Target, flavin reductase from Micromonospora (possibly one domain of it): MVPADDRRRGACGRTAAPLMPHANPHLPVRPIWLCRACGHPWPCGAARLTLLVEYRGNRTALLIYLATLKEEAAAQLTELTPATPPVNLTDRFLAWARARG

Starting binder, a nanobody: QVQLQESGGGLVQAGGSLRLSCAASGRTFSILLVGWFRQAPGKEREFVAAVLWSGGNTYNADSVKGRFTISRDNAKNTVSLQMNSLKPEDTAVYYCAAILLETGPYEGWDYWGQGTQVTVSS

Co-folded model of the target and the binder:
Amino acid sequence: MVPADDRRRGACGRTAAPLMPHANPHLPVRPIWLCRACGHPWPCGAARLTLLVEYRGNRTALLIYLATLKEEAAAQLTELTPATPPVNLTDRFLAWARARG
Amino acid sequence: QVQLQESGGGLVQAGGSLRLSCAASGRTFSILLVGWFRQAPGKEREFVAAVLWSGGNTYNADSVKGRFTISRDNAKNTVSLQMNSLKPEDTAVYYCAAILLETGPYEGWDYWGQGTQVTVSS
């Protein structure tokens, strides 16, 4: 299992020059699950690209990790809006990682 | 329907302070979140801060933590962004945005203001 507390390493460890100290990493803001850099629903476009590159050749590990995050997000988002539970979280968290284009 | 209008932008010297306001009107009881974003010329729009409409929890981008404070005034349907210790790199158009309870934070921000310019001179 990929440790949840190592998101910074996951986001930074894959580029040829990952040490850009003034760049804002595209990580989720809990419990609202929006990107702390761009404010779009996480995983945002930049986060998706980073994850696809980081998990190149290991699509199964990526899907397991994202499924874990989806379960956490579902619980937290349901608490925020209990009358309107989250929909399409499978599409948001997983569909783009399964799709090859 | 929700309408958002920013105010309070302007020209300020580095080290100074400025307070932005976002007035919400329409179906404001439907708001889940209000947030501030900024976009400098040639850069992508970036998140600055957000506040839960109910309960008042706040979230800040790392780049402004400790310098900017978002707050909400329930009685006036306004959200404010207090910006202290301003730097030239804070120069941008600042936008207010809202997410509704009925849509949740699933598809992005539902409503946007038109923006207010903040210019920080050195």

Residues are numbered sequentially along each chain as shown. All structures and outcomes below were computed by a structure prediction model, and no experiment has checked them.

The modelled site on the target combines a greasy patch (Ile32, Leu34, Leu77, Leu80) with polar and charged residues (Asn24, Arg36, Thr81, Thr84, Arg92) and a loop around Ala37 to Gly39. In the starting binder, CDR1 and CDR2 covered much of the greasy patch, and CDR3 reached Leu34, Leu77 and Thr84. The framework contributed too: Phe37 and Phe47 lay against the Gly39 loop, and Asp62 formed a salt bridge with the target's Arg36. This binder was the first current lead.

## Trial 1: Tyr106 to Val, Gly108 to Tyr

With both edits in CDR3, the variant came out behind the current lead in the prediction. Tyr106 had packed against the target's Leu77 and Pro86 and hydrogen bonded to Thr81; Val106 only grazed Pro41 and Arg48. Tyr108 made slight contact with His40 and Pro41. Binder Glu107 gained a salt bridge with target Arg48, but Leu32 lost Thr81. Valine is smaller than tyrosine and has no hydroxyl, which probably explains the lost contacts, though not which edit set the outcome. The lead was unchanged.

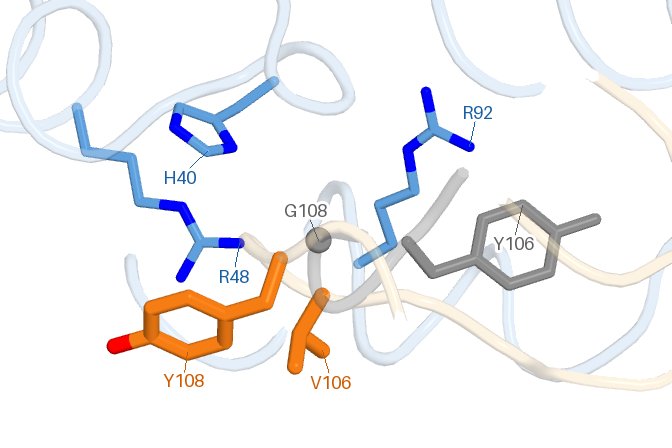
Tyr106 to Val and Gly108 to Tyr, old side chains gray and new ones orange, near the target's His40, Arg48 and Arg92 in blue. Here and below, any dashes link polar atoms that lie close in one sampled model; a bond that most other predictions lack is treated as absent in the text.

## Trial 2: Ile99 to Glu, Leu101 to Gln, Glu102 to Tyr

Predicted binding was much weaker with these three CDR3 edits, and the lead stayed in place. Before them, Ile99 sat at the edge of target Leu34, the backbone of Leu101 hydrogen bonded to Thr84, and Glu102 lightly touched Thr84. The model could not place the variant reliably, so it offered no new contacts to compare. Glu99 put a charge near a greasy leucine, a likely handicap, but the three effects cannot be separated.

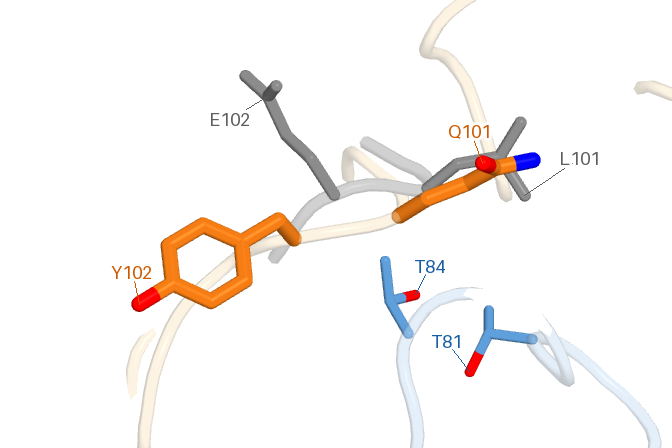
Leu101 to Gln and Glu102 to Tyr, laid onto the earlier pose near the target's Thr81 and Thr84.

## Trial 3: Leu101 to Ile, Tyr106 to Ile

This pair was level with the current lead, which was kept. Ile101 preserved the backbone hydrogen bond to target Thr84. Ile106 still packed against Pro86 but gave up Leu77 and the hydrogen bond to Thr81, while Pro105 gained contact with Ile32. Isoleucine is greasy like leucine, which may be why position 101 accepted the swap.

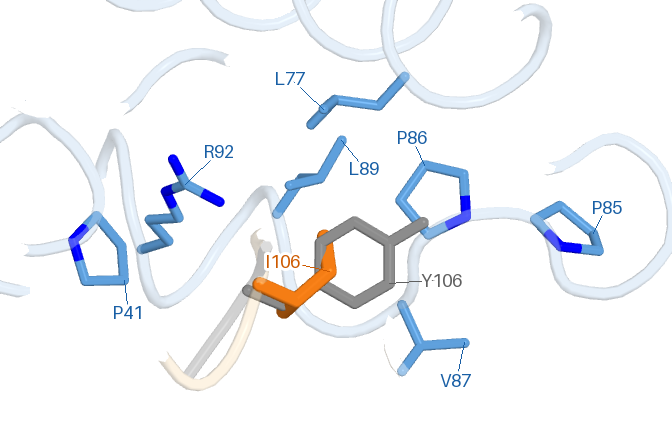
Tyr106 to Ile among the target's Pro41, Leu77, Pro85, Pro86, Val87, Leu89 and Arg92.

## Trial 4: Tyr59 to Leu, Tyr106 to Asp, Gly108 to Val

The calculation strongly disfavored this combination, and the lead stood. Tyr59, in CDR2, had packed across the target's Val29, Pro31 and Ile32, while Tyr106 had held Leu77, Pro86 and Thr81. No dependable pose emerged for the variant. Asp106 replaced an aromatic ring with a small charged group beside greasy residues, a plausible cost, but Leu59 and Val108 may also have contributed.

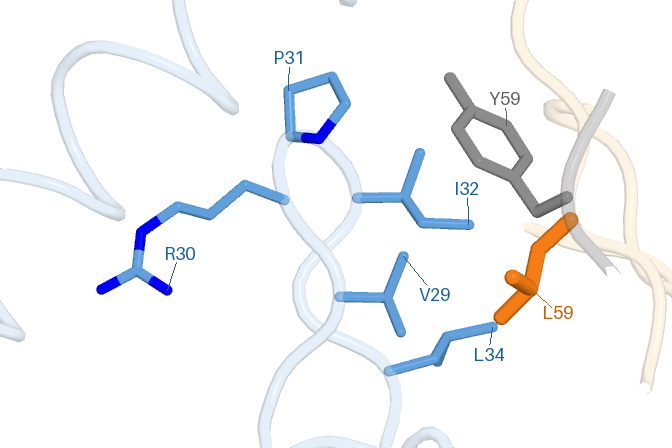
Tyr59 to Leu near the target's Val29, Arg30, Pro31, Ile32 and Leu34.

## Trial 5: Tyr59 to Lys, Glu102 to Tyr

By the model, this variant was less likely to bind than the current lead, so neither edit was carried forward. Lys59 replaced the ring that had covered target Val29, Pro31 and Ile32; Tyr102 replaced a residue at the margin of Thr84. The new side chains could not be placed with confidence. A positive charge near target Arg30 and Arg36 probably suited position 59 poorly, though Tyr102 was not tested alone.

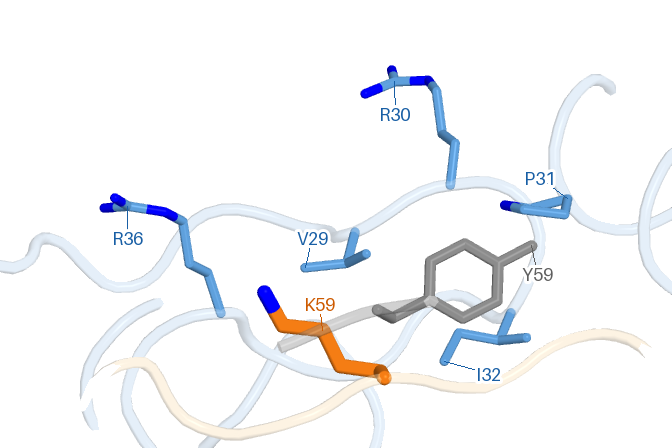
Tyr59 to Lys near the target's Val29, Arg30, Pro31, Ile32 and Arg36.

## Trial 6: Thr103 to Ser, Tyr106 to Gly, Glu107 to Lys

These three CDR3 edits together came out ahead in the prediction, and all were carried into a new current lead. Position 103 had no steady target contact before or after. Gly106 gave up Tyr106's contacts with Leu77, Pro86 and Thr81, keeping only a light touch on Pro41 and Arg92. Lys107, like Glu107, stayed at the edge of Pro41. The contacts do not explain the gain, and no single edit can be credited.

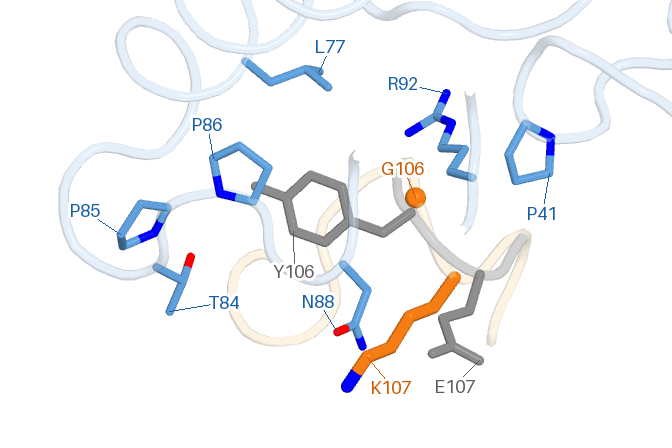
Tyr106 to Gly and Glu107 to Lys near the target's Pro41, Leu77, Thr84, Pro85, Pro86, Asn88 and Arg92.

## Trial 7: Leu52 to Phe, Leu101 to Ser

The modelled interaction became far weaker, and the lead was retained. In CDR2, Phe52 kept Leu52's contact with target Leu80 and added Ile32, Leu77 and Thr81. Ser101, however, lost the backbone hydrogen bond to Thr84. The pose shifted, separating Leu33 from Ile32, Phe47 from Cys38 and Pro105 from Leu34. The larger phenylalanine may have pushed neighbors aside, but the serine could also have caused the shift.

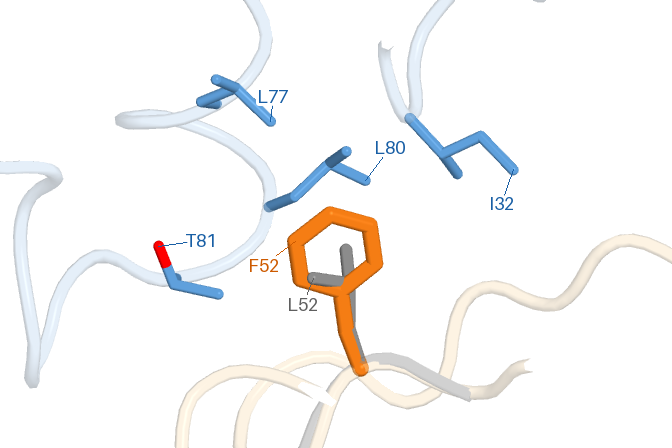
Leu52 to Phe, with the old binder laid onto the new pose, near the target's Ile32, Leu77, Leu80 and Thr81.

## Trial 8: Ser54 to Asn

This single CDR2 edit was favored by the calculation and joined the current lead. Neither Ser54 nor Asn54 had a steady contact with the target, so the interface offers no explanation. Because the edit was made alone, the predicted gain does belong to it.

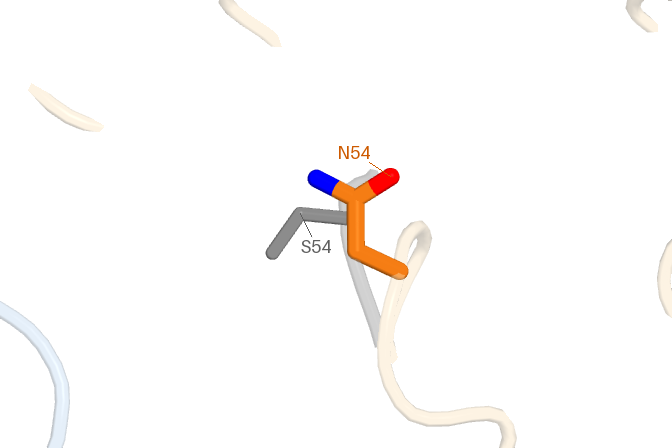
Ser54 to Asn, with no target residue close enough to be drawn.

## Trial 9: Pro105 to Phe

Predicted binding was about the same as the current lead's, and the edit was not adopted. In that lead, Pro105 packed against target Leu34, Leu77 and Leu80. Phe105 kept all three, added Ile32, and formed a backbone hydrogen bond to Arg92. Meanwhile, Leu32 and Leu52 lost Leu80, and Leu33 lost Ile32. The large aromatic ring suited the greasy patch, but its gains were probably offset by its neighbors' losses.

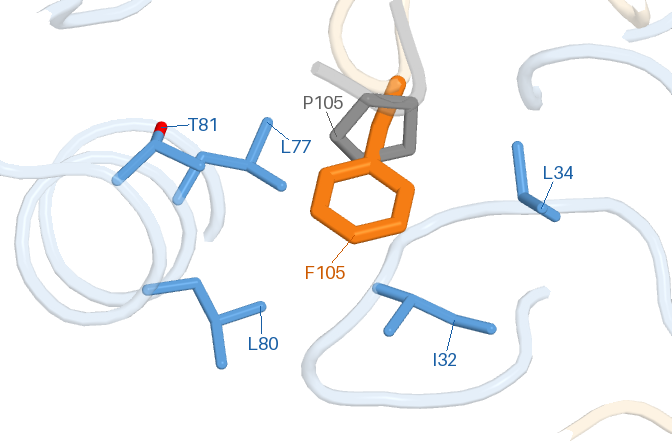
Pro105 to Phe near the target's Ile32, Leu34, Leu77, Leu80 and Thr81.

## Trial 10: Gly106 to Leu

On its own, this edit was much less likely to bind, by the model, and Gly106 stayed. The glycine had only skimmed the target's Pro41 and Arg92; the leucine received no trustworthy placement. Size alone does not account for the drop, since Tyr106 and Ile106 had been accommodated in the earlier lead, where residue 107 was glutamate. The contacts leave the cause open.

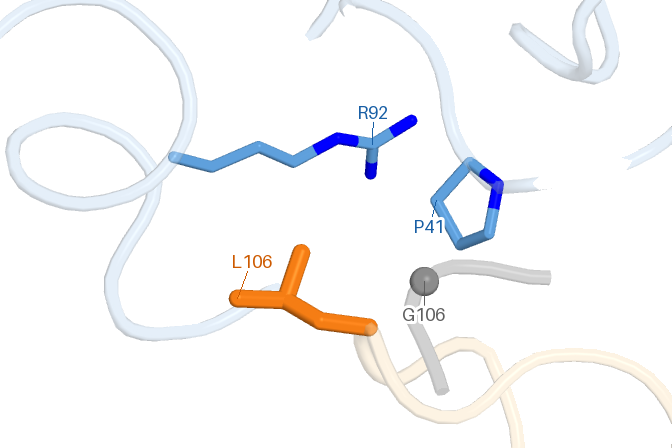
Gly106 to Leu, laid onto the earlier pose near the target's Pro41 and Arg92.

## Trial 11: Leu33 to Gln, Pro105 to Leu, Gly108 to Arg

Together these edits fell far behind in the prediction, leaving the lead unchanged. Leu33, in CDR1, had packed on target Ile32, Pro105 on Leu34, Leu77 and Leu80, and Gly108 had grazed Pro41. The model settled on no reliable arrangement for the variant. Gln33 set a polar group against greasy Ile32, a probable mismatch, but the trial does not isolate it.

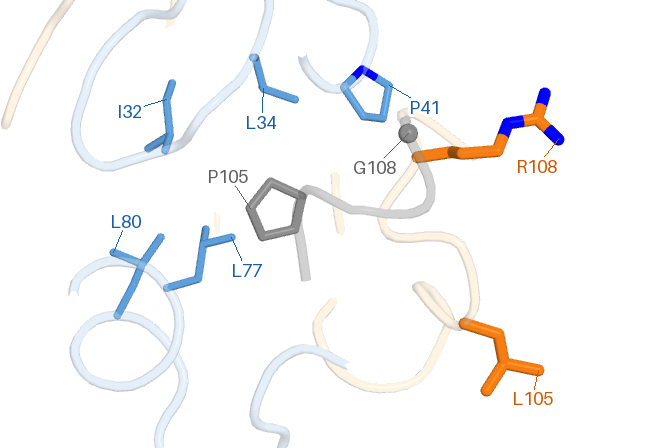
Pro105 to Leu and Gly108 to Arg, laid onto the earlier pose near the target's Ile32, Leu34, Pro41, Leu77 and Leu80.

## Trial 12: Leu52 to Tyr, Leu101 to Pro, Gly108 to Glu

Predicted binding was far weaker for this set, and none of it was kept. Tyr52 packed on the target's Ile32, Leu80 and Thr81, and its side chain hydrogen bonded to the backbone of Ile32. Glu108 gained His40. Pro101 lost the backbone hydrogen bond to Thr84, and the binder took up a different pose. Proline's rigid backbone may have contributed to that loss, although Ser101 had lost the same bond.

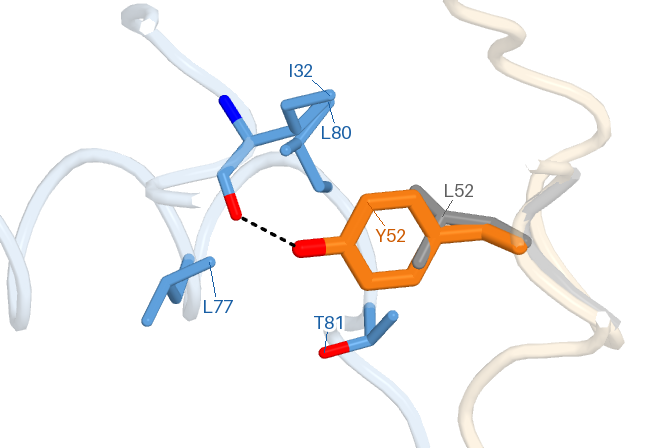
Leu52 to Tyr, with the old binder laid onto the new pose, near the target's Ile32, Leu77, Leu80 and Thr81.

## Trial 13: Leu33 to Phe, Tyr59 to Met, Trp109 to Tyr

The variant matched the current lead closely in the prediction and did not replace it. Phe33 kept target Ile32 and added Leu34. Met59 held Val29 and Ile32, exchanging Pro31 for Leu34 and Arg36. Tyr109 retained the side-chain hydrogen bond to the backbone of Gly39 but moved from Leu34 to Gly39 and His40. The pose shifted, and Leu32 lost Leu80 and Thr81. All three replacements can still make greasy contacts, which may be why the set was tolerated.

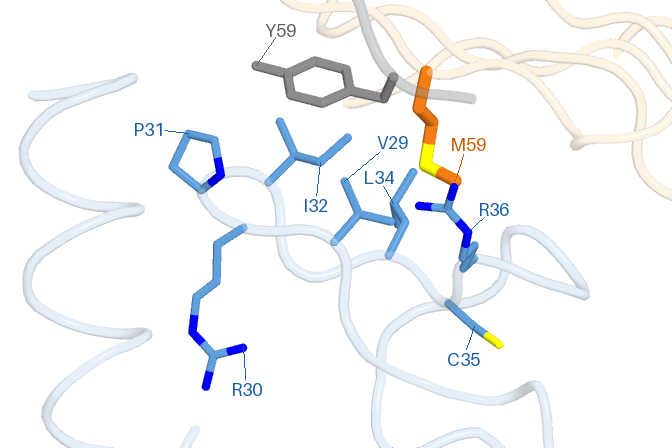
Tyr59 to Met near the target's Val29, Arg30, Pro31, Ile32, Leu34, Cys35 and Arg36.

## Trial 14: Ile31 to Leu, Pro105 to Phe

This pair came out ahead in the prediction, and both edits entered the current lead. Phe105 repeated its earlier pattern: packing on target Ile32, Leu34, Leu77 and Leu80, a backbone hydrogen bond to Arg92, and the same losses at Leu32, Leu33 and Leu52. Position 31, in CDR1, had no steady target contact with either side chain. Phe105 alone had made little difference, and the contacts do not show what Leu31 added.

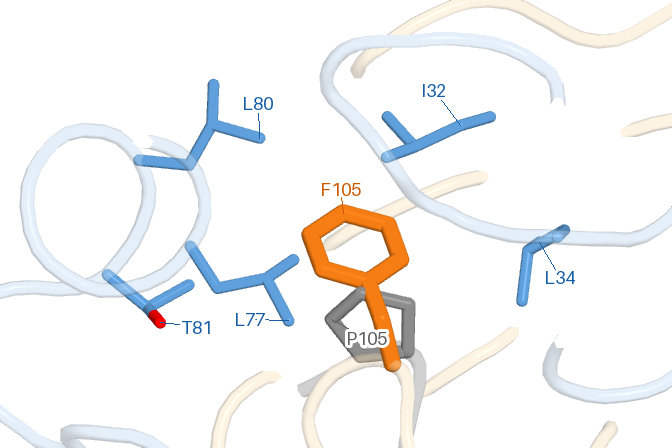
Pro105 to Phe near the target's Ile32, Leu34, Leu77, Leu80 and Thr81.

## Trial 15: Ile99 to Glu, Gly106 to Phe

The calculation strongly disfavored this pair, and the lead held. Glu99 stayed at the fringe of target Leu34, as Ile99 had. Phe106 packed on Pro86 and Leu89, contacts Gly106 lacked, yet the pose shifted. A charge beside Leu34 was probably unhelpful, but the phenylalanine may have been equally responsible.

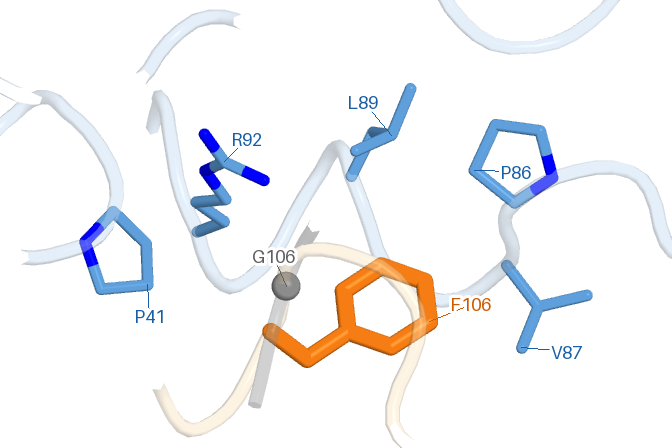
Gly106 to Phe near the target's Pro41, Pro86, Val87, Leu89 and Arg92.

## Trial 16: Lys107 to Val

The modelled interaction became weaker with this lone edit, so Lys107 was retained. Both side chains only brushed the target's Pro41. Valine removed a positive charge, but the contacts do not show why that mattered.

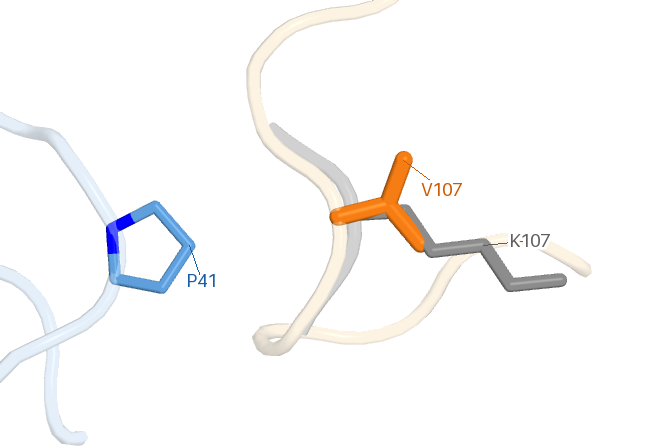
Lys107 to Val near the target's Pro41.

## Final design and lessons

The best design overall was the lead from trial 14, carrying Ile31 to Leu, Ser54 to Asn, Thr103 to Ser, Pro105 to Phe, Tyr106 to Gly and Glu107 to Lys. Its predicted binding was far stronger than the starting binder's.

Final binder: QVQLQESGGGLVQAGGSLRLSCAASGRTFSLLLVGWFRQAPGKEREFVAAVLWNGGNTYNADSVKGRFTISRDNAKNTVSLQMNSLKPEDTAVYYCAAILLESGFGKGWDYWGQGTQVTVSS

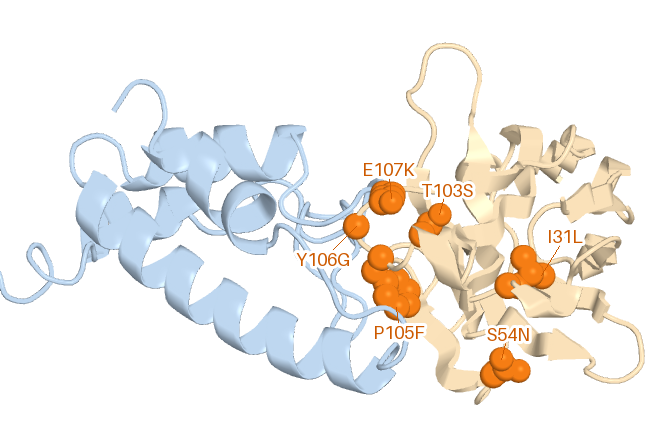
The whole final complex, target pale blue and binder pale orange, with the side chains that differ from the start as orange spheres.

The predictions favor a binder that covers the target's greasy patch while keeping its polar anchors. At position 105, a greasy side chain served well: Phe105 reached Ile32, Leu34, Leu77 and Leu80, though it moved ahead only alongside Leu31. Position 59 suited tyrosine against Val29, Pro31 and Ile32; methionine was tolerated in company, while the sets containing leucine or lysine fell behind. Position 109 called for an aromatic residue able to hydrogen bond to the backbone of Gly39, as both tryptophan and tyrosine did.

At position 101, leucine and isoleucine kept the backbone hydrogen bond to Thr84. Sets with glutamine, serine or proline did much worse, but never in isolation. In the framework, Phe37 and Phe47 lined the Gly39 loop, Asp62 paired with Arg36, and Glu46, Asp62 and Ser63 hydrogen bonded to Asn24. None of these was varied, so their importance is inferred from contacts alone.

The predictions advise against leucine at 106 once Gly106 is in place, and against replacing Lys107 with valine. Glutamate at 99 and larger aromatics at 52 are doubtful, since they appeared only in sets that fell far behind. Added contacts were no guarantee: Phe52, Tyr52 and Phe106 all gained some in variants that fared much worse. Asn54 helped without touching the target at all.